Our target was a DUF218 domain-containing protein, with this sequence: MLLDPETLRLSQLIWDYHHVNHLLSPADCILALGSHDTRVAERAAELFLEGFAPLLIFSGGLGRLTDDLWDEPEADKFARIARDLGVPADKILTENRSTNTGENIALTYALLQQHQIPVKRLILVQKPYMERRTFATFMKQWPGEPVEISVTSPQISFADYPNHEISQEMVINIMLGDLQRIRLYPPKGFQIYQDIPEEVWSAYEQLVRKGFTSHLMPEN

We started from this minibinder: SPYEAARAVVEQILGQFQEEFGLSDEAVAELRAKVEKGEDIRGLMLEKARGKGYSPERIEKGVEYYEERLIILADLMVAQLEAAQ

Co-folded model of the target and the binder:
């Protein structure tokens, strides 16, 4: 489906807002969060091979397709991709049981404690339009001593990001849902507060009026 | 705190297990107590997971799916309590 220019313009504002634009510096670990988007694994491997951390961690568990069917854990798939790109296996840890972001955090923290790996600086790798949500969630929910967190993603434009598995229309719907949660989740203790510029919120409202509502949660 | 974070996730996982396998609130409370003490939970989970008529294989795989996360979090919780002494 072709989207009209105004929809694309408004969506670009939301896409840009979801990027935190952190400057990366060497860290104790790179942690890549599992999903269907294997480009996240490629980005995490690139950063490791460029020397940004001595340890690469993948977190993401089993997906259930139907009763009695089990997917490969996302972390295991991502780890395989990283090994194929040249990351040494003994530099990769996997947390392959988690089923949501809270579990990603808690179970990764448990893994680090089990291995007695101290972490003061952490690079997170996530999908482009989820950088800001990921930052806010980890900053709020990381359970141990304070950690410095930088977030990055596959460096792909809004125009080039869609593929045969995810349409541009679907990306817009997901981005609006995530933006809505940036407003709704801090009072619930799920994320830190993050300012939303008026222009970005106006774009959100206009896109909602255009019908991009499939990932919104009820507000009442 | 790491203890409180782990405990919150344990509650979520136990709720998911309860819903999928039809556990009573009493069964969940019994499981919670064992998790908090770091005790073996597999036998009790298998016993309580029989309420929805799933095949033995489905029950065993489902219990393993939930148990693996609970063990990791239980170990973290117990370690946090011991470090506090």
């Amino acid at each position: 489906m072709l989207l009209d220019p105004e929809t694309l313009r408004l969506s670009q504002l939301i896409w840009d807002y979801h990027h935190v634009n952190h400057l990366l510096s060497p860290a104790d670990c790179i942690l890549a969060l599992g999903s269907h988007d294997t480009r996240v694994a490629e980005r995490a491997a690139e950063l490791f091979l460029e020397g940004f951390a001595p340890l690469l961690i993948f977190s993401g568990g089993l997906g259930r397709l139907t009763d009695d069917l089990w997917d490969e854990p996302e972390a295991d798939k991502f780890a395989r991709i990283a090994r194929d790109l040249g990351v040494p296996a003994d530099k990769i840890l996997t947390e392959n049981r988690s089923t949501n972001t809270g579990e990603n955090i808690a179970l990764t923290y448990a893994l680090l404690q089990q291995h007695q790996i101290p972490v003061k600086r952490l690079i997170l790798v996530q999908k482009p339009y989820m950088e800001r949500r990921t930052f806010a969630t980890f900053m709020k929910q990381w359970p141990g001593e304070p950690v410095e967190i930088s977030v990055t993603s596959p460096q792909i434009s809004f125009a080039d990001y869609p593929n045969h598995e995810i349409s541009q229309e679907m990306v817009i719907n997901i981005m609006l849902g995530d933006l809505q949660r940036i407003r709704l989740y801090p009072p619930k203790g799920f994320q830190i507060y993050q300012d939303i510029p008026e222009e970005v919120w106006s774009a959100y409202e206009q896109l909602v009026r255009k019908g991009f509502t499939s990932h919104l949660m009820p507000e009442n | 705190s790491p203890y409180e974070a782990a405990r919150a996730v344990v509650e979520q996982i136990l709720g998911q297990f309860q819903e999928e396998f039809g556990l009573s609130d009493e069964a969940v409370a019994e499981l919670r107590a064992k998790v908090e003490k770091g005790e073996d939970i597999r036998g009790l989970m298998l016993e309580k997971a029989r309420g929805k008529g799933y095949s033995p294989e489905r029950i065993e795989k489902g219990v393993e799916y939930y148990e693996e996360r609970l063990i990791i979090l239980a170990d973290l919780m117990v370690a946090q309590l011991e470090a506090a002494q």

All the structures and binding effects here were predicted by computation, and none was measured in a laboratory.

The first trial, Y65W, gave a binder predicted to be looser than the parent sequence, meaning the best design at that point. Tyr65, on the binder's fourth helix, had rested against the target's Arg64, Trp70 and Thr99. With tryptophan there, the binder could not be placed reliably, perhaps because the larger ring lacked room. We kept the tyrosine.

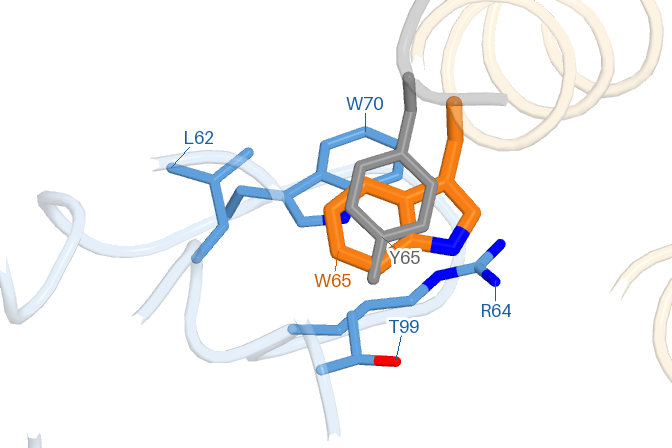
Y65W is shown with the old side chain in gray, the new one in orange, and the target's Leu62, Arg64, Trp70 and Thr99 in blue. In every panel, a dashed line is a polar contact in that particular model; the text goes by what most predictions agree on, which may be fewer bonds.

The computed effect of G62L, on the same helix, was strongly favorable for binding. Glycine had made no lasting contact, whereas leucine lay against the target's Trp70, although the binder's Tyr65 lost touch with the target's Arg64. Covering an aromatic ring with a nonpolar side chain may have helped, as may leucine's greater preference for a helix. This variant became the parent sequence.

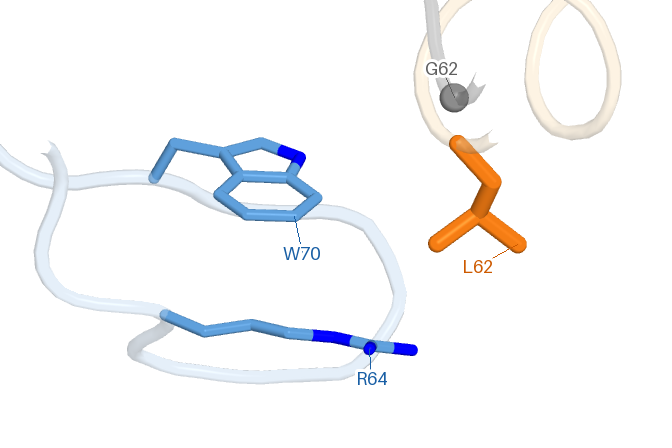
G62L is shown beside the target's Arg64 and Trp70.

Introducing I72S was predicted to lower binding sharply. Ile72, further along the fourth helix, had leaned on the target's Leu107, and the serine variant found no dependable binding position. A small hydroxyl side chain was presumably a poor partner for that leucine, so Ile72 stayed.

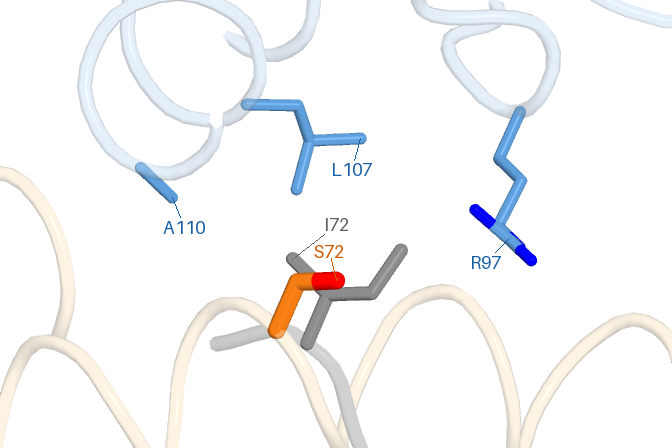
I72S appears with the target's Arg97, Leu107 and Ala110.

After L73F, one position along, the modelled interface was plausibly far less stable. The binder's Leu73 had fitted against the target's Ala106 and Leu107, but with phenylalanine the arrangement of the complex became uncertain. Both side chains are hydrophobic, which suggested that size and shape mattered here too. The mutation was dropped.

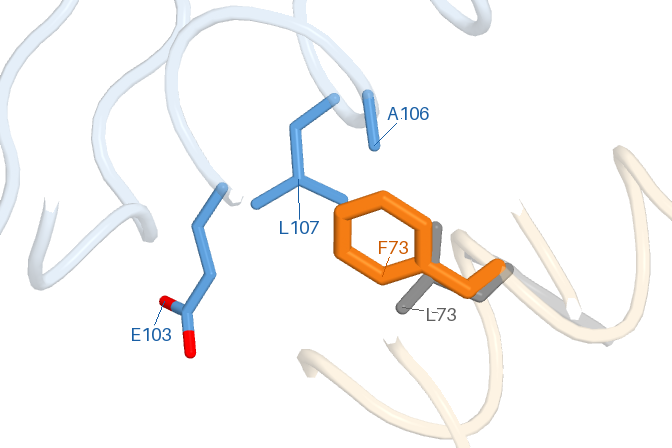
L73F is laid onto the parent sequence's pose, near the target's Glu103, Ala106 and Leu107.

With Y65S, affinity for the target was expected to increase. Tyr65 had still been touching the target's Trp70 and Thr99, while serine made no consistent contact. Elsewhere, the binder's Leu76 reached the target's Gln113, and the binder's Glu20 lost its salt bridge to the target's Arg64. Those contacts did not clearly explain the gain. Taken with the tryptophan trial, it hinted that less bulk suited position 65, at least with Leu62 a helical turn away. Ser65 joined Leu62 in the parent sequence.

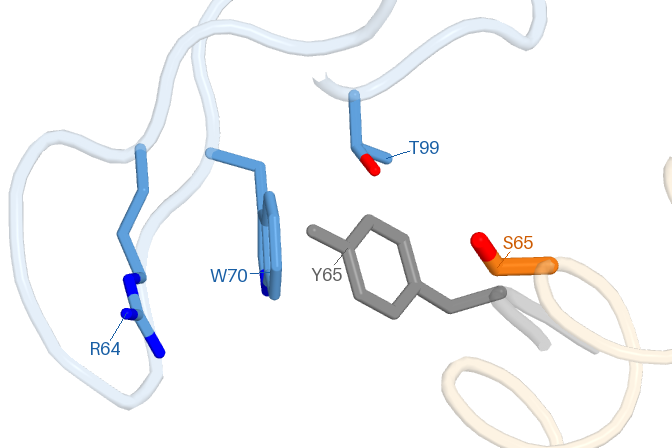
Y65S is shown with the target's Arg64, Trp70 and Thr99.

On the binder's first helix, I13K came out as probably much looser than the parent sequence in the predictions. Ile13 had sat against the target's Glu103. You might expect lysine to pair with that glutamate, yet no well-defined complex emerged. Possibly the site needed compact nonpolar packing more than an opposite charge. We retained isoleucine.

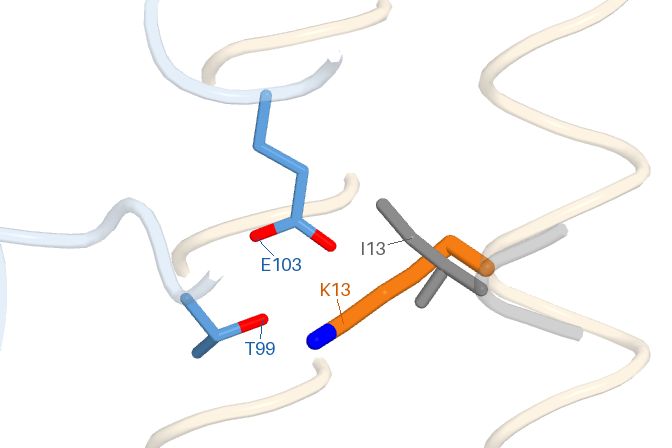
I13K is overlaid on the parent sequence's pose, with the target's Thr99 and Glu103.

Back on the fourth helix, R69S had a very unfavorable predicted effect on binding. Arg69 had lain against the target's Arg97, Thr99 and Leu107, hydrogen-bonded to Thr99, and formed a salt bridge with Glu103. Serine left the binder without a convincing placement, probably because it offered neither the reach nor the charge. The arginine remained.

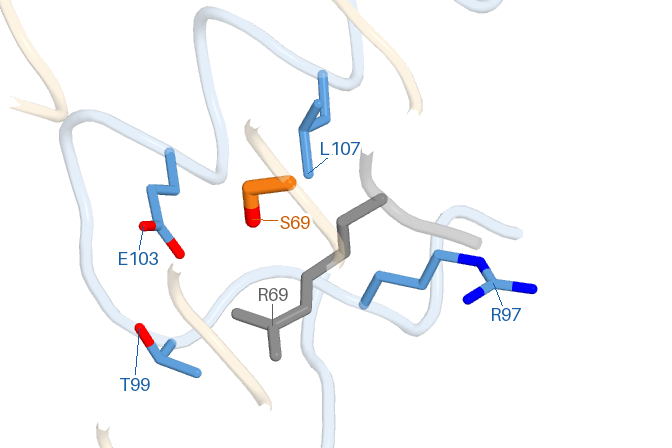
R69S appears among the target's Arg97, Thr99, Glu103 and Leu107.

Introducing L76A was expected to weaken binding greatly. Leu76, toward the far end of the fourth helix, had spanned the target's helical residues Tyr109, Ala110 and Gln113. Alanine only grazed Ala110. Since alanine suits helices well, the likelier cost was the loss of buried nonpolar surface, and we stayed with leucine.

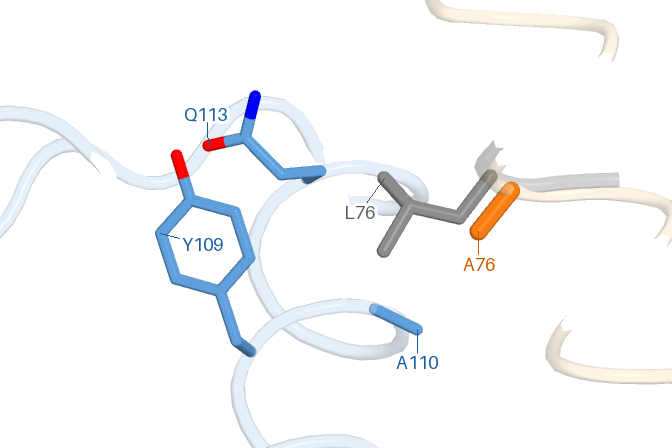
L76A is shown facing the target's Tyr109, Ala110 and Gln113.

The computed interface after E68D was plausibly less stable. From the fourth helix, both glutamate and aspartate touched Arg97, in a target loop, and formed a salt bridge with it. The visible loss lay elsewhere, between the binder's Pro2 and the target's Pro143. The shorter acid may have shifted the binder to keep its charge partner, though the contacts did not establish that. Glu68 was kept.

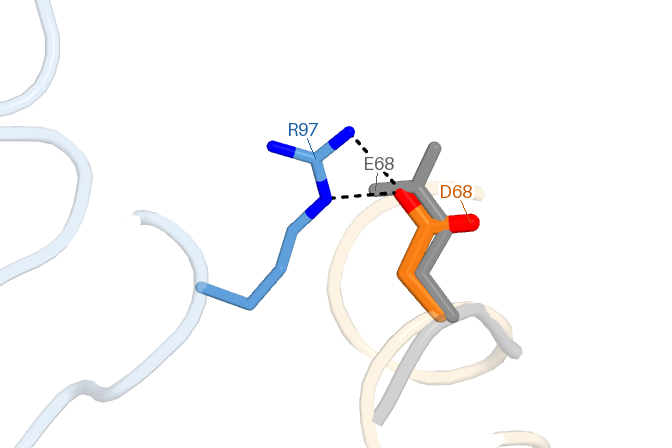
E68D is shown next to the target's Arg97.

In the case of I13M, predicted affinity fell steeply. Where isoleucine had met the target's Glu103, methionine yielded no trustworthy bound structure. This mutation added no charge, so charge alone could not account for both results at this position. Lysine and methionine are both long and flexible, and isoleucine's compact, branched shape may have been what counted. The parent sequence stood.

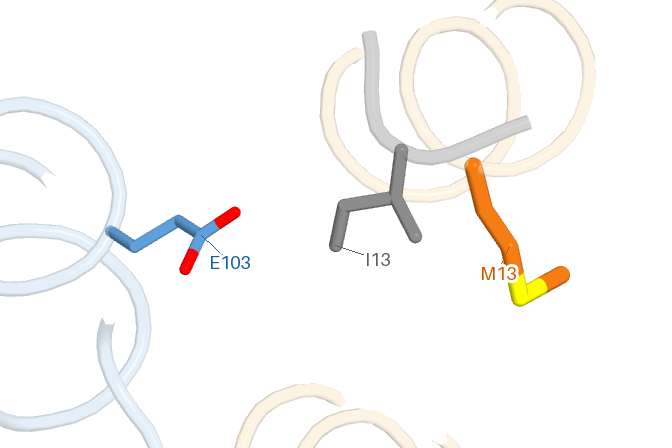
I13M is superimposed on the parent sequence's pose, beside the target's Glu103.

R69K was flagged as probably far looser in its modelled binding. Lysine kept the salt bridge to the target's Glu103 and lay against Arg97, Glu103 and Leu107, while the binder's Glu20 regained its pairing with the target's Arg64. What disappeared was arginine's packing and hydrogen bond with the target's Thr99. Positive charge was apparently not enough, perhaps because arginine's broad guanidinium group can serve several partners at once. We set the lysine aside.

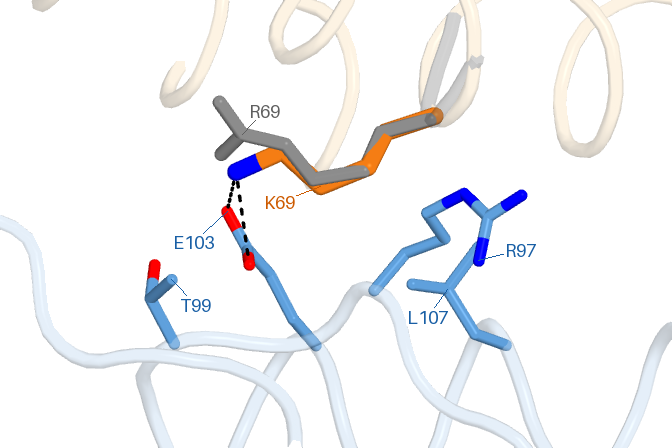
R69K is shown with the target's Arg97, Thr99, Glu103 and Leu107.

The predicted effect of S1I, in the loop at the binder's amino terminus, was strongly unfavorable. Serine had just brushed the target's Pro143, and isoleucine held no stable contact. The binder's Pro2, Leu73 and Leu76 lost the target's Tyr109, Ala106 and Ala110, respectively. Meanwhile its Pro2 met the target's Gly144, its Gln12 met the target's Phe190, and its Gln80 hydrogen-bonded to the backbone of the target's Pro143. That looked like a shift in seating whose new contacts did not repay the lost ones. Ser1 stayed.

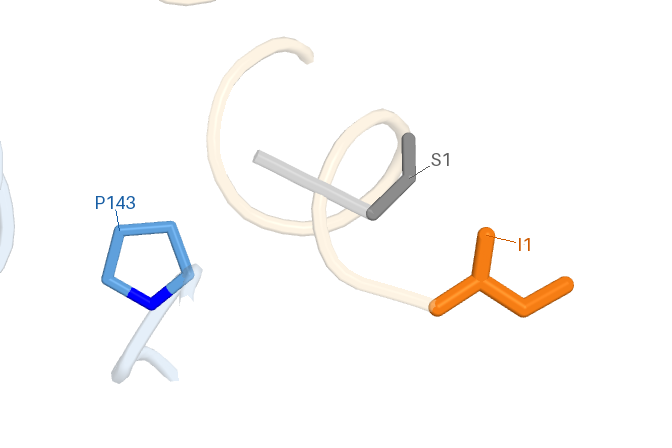
S1I appears near the target's Pro143.

Introducing R69F was computed to reduce binding severely. Arginine's links to the target's Thr99 and Glu103 gave way to a complex with no settled geometry. Phenylalanine supplied bulk, but its ring could make neither the hydrogen bond nor the salt bridge, which likely explained the loss. It was not carried forward.

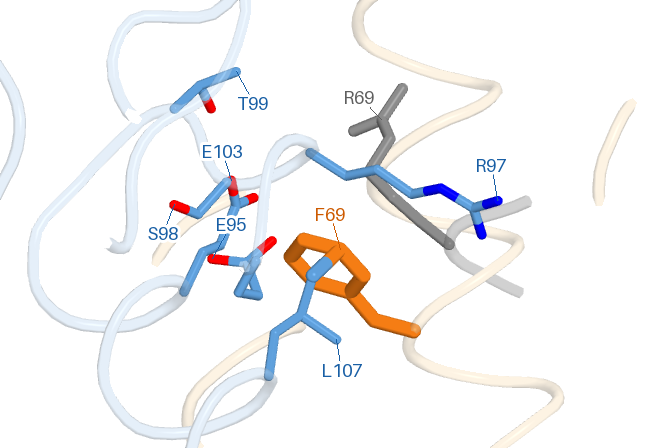
R69F is shown amid the target's Glu95, Arg97, Ser98, Thr99, Glu103 and Leu107.

After R69T, the predicted interface was plausibly much less stable. The binder again had no reliable placement. Threonine can form hydrogen bonds, but it was uncharged and presumably too short to bridge the target's Thr99 and Glu103 as arginine had. We held on to Arg69.

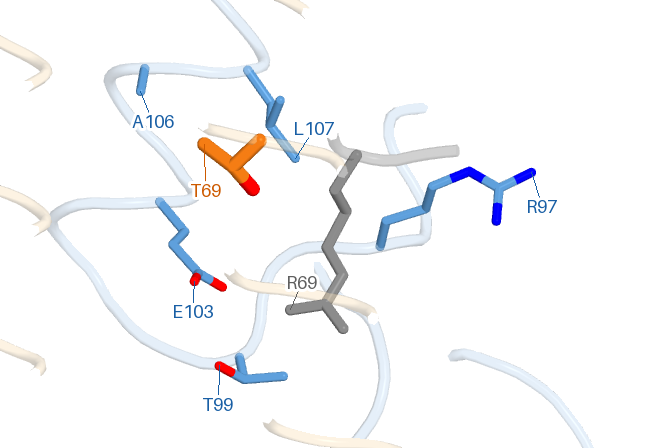
R69T appears with the target's Arg97, Thr99, Glu103, Ala106 and Leu107.

With G38N, affinity was expected to stay about where it was. This position lay in a binder loop, and neither glycine nor asparagine made sustained contact with the target, which fitted the neutral result. The parent sequence was left unchanged.

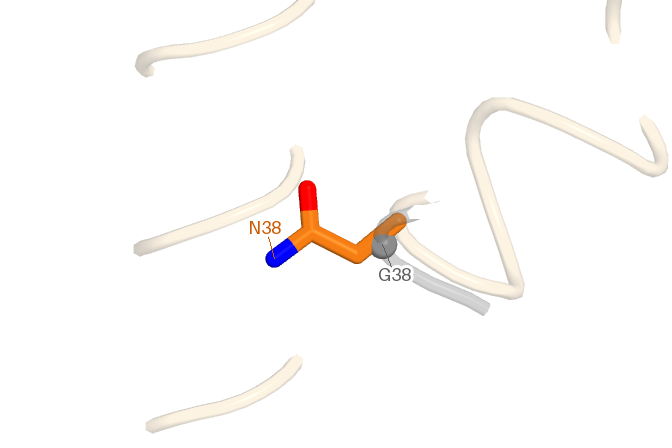
G38N is shown with no target residue close enough to be drawn.

The best design overall carried G62L and Y65S, and in predicted binding it ranked far above the start. Here is its sequence: SPYEAARAVVEQILGQFQEEFGLSDEAVAELRAKVEKGEDIRGLMLEKARGKGYSPERIEKLVESYEERLIILADLMVAQLEAAQ

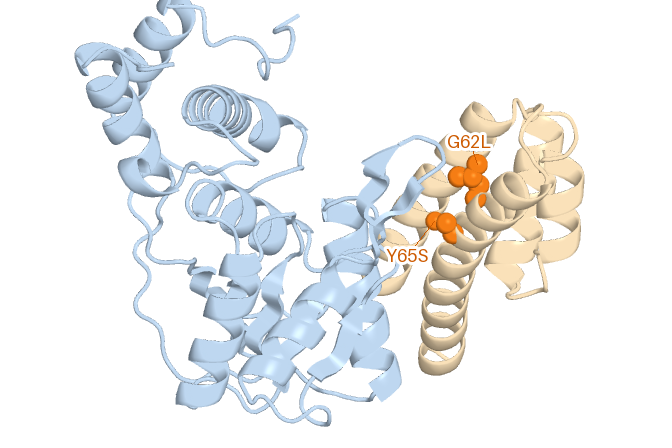
The whole final complex is shown with the target in pale blue, the binder in pale orange, and the side chains changed by G62L and Y65S as orange spheres.

So what did this target want from a binder? The predictions favored aliphatic side chains along its helical surface: the binder's Ile72 against the target's Leu107, Leu73 against the target's Ala106 and Leu107, and Leu76 across the target's Tyr109, Ala110 and Gln113. Beside that strip, they favored arginine at binder position 69, engaging the target's Thr99 and Glu103 together, and glutamate over aspartate at 68, paired with the target's Arg97. On the first helix they preferred branched Ile13, with Pro2, Ala5 and Val9 adding contacts that these trials did not vary.

They also favored leucine at binder position 62 and, alongside it, a small serine at 65. Leu62 met the target's Trp70 when introduced, but neither position was among the final design's steady contacts, so their benefit may have been partly indirect. The changes to avoid, by these predictions, were replacing Arg69 even with lysine, shortening the side chains at 68, 72 or 76, putting tryptophan at 65 or phenylalanine at 73, using a long flexible residue at 13, and placing isoleucine at the amino terminus.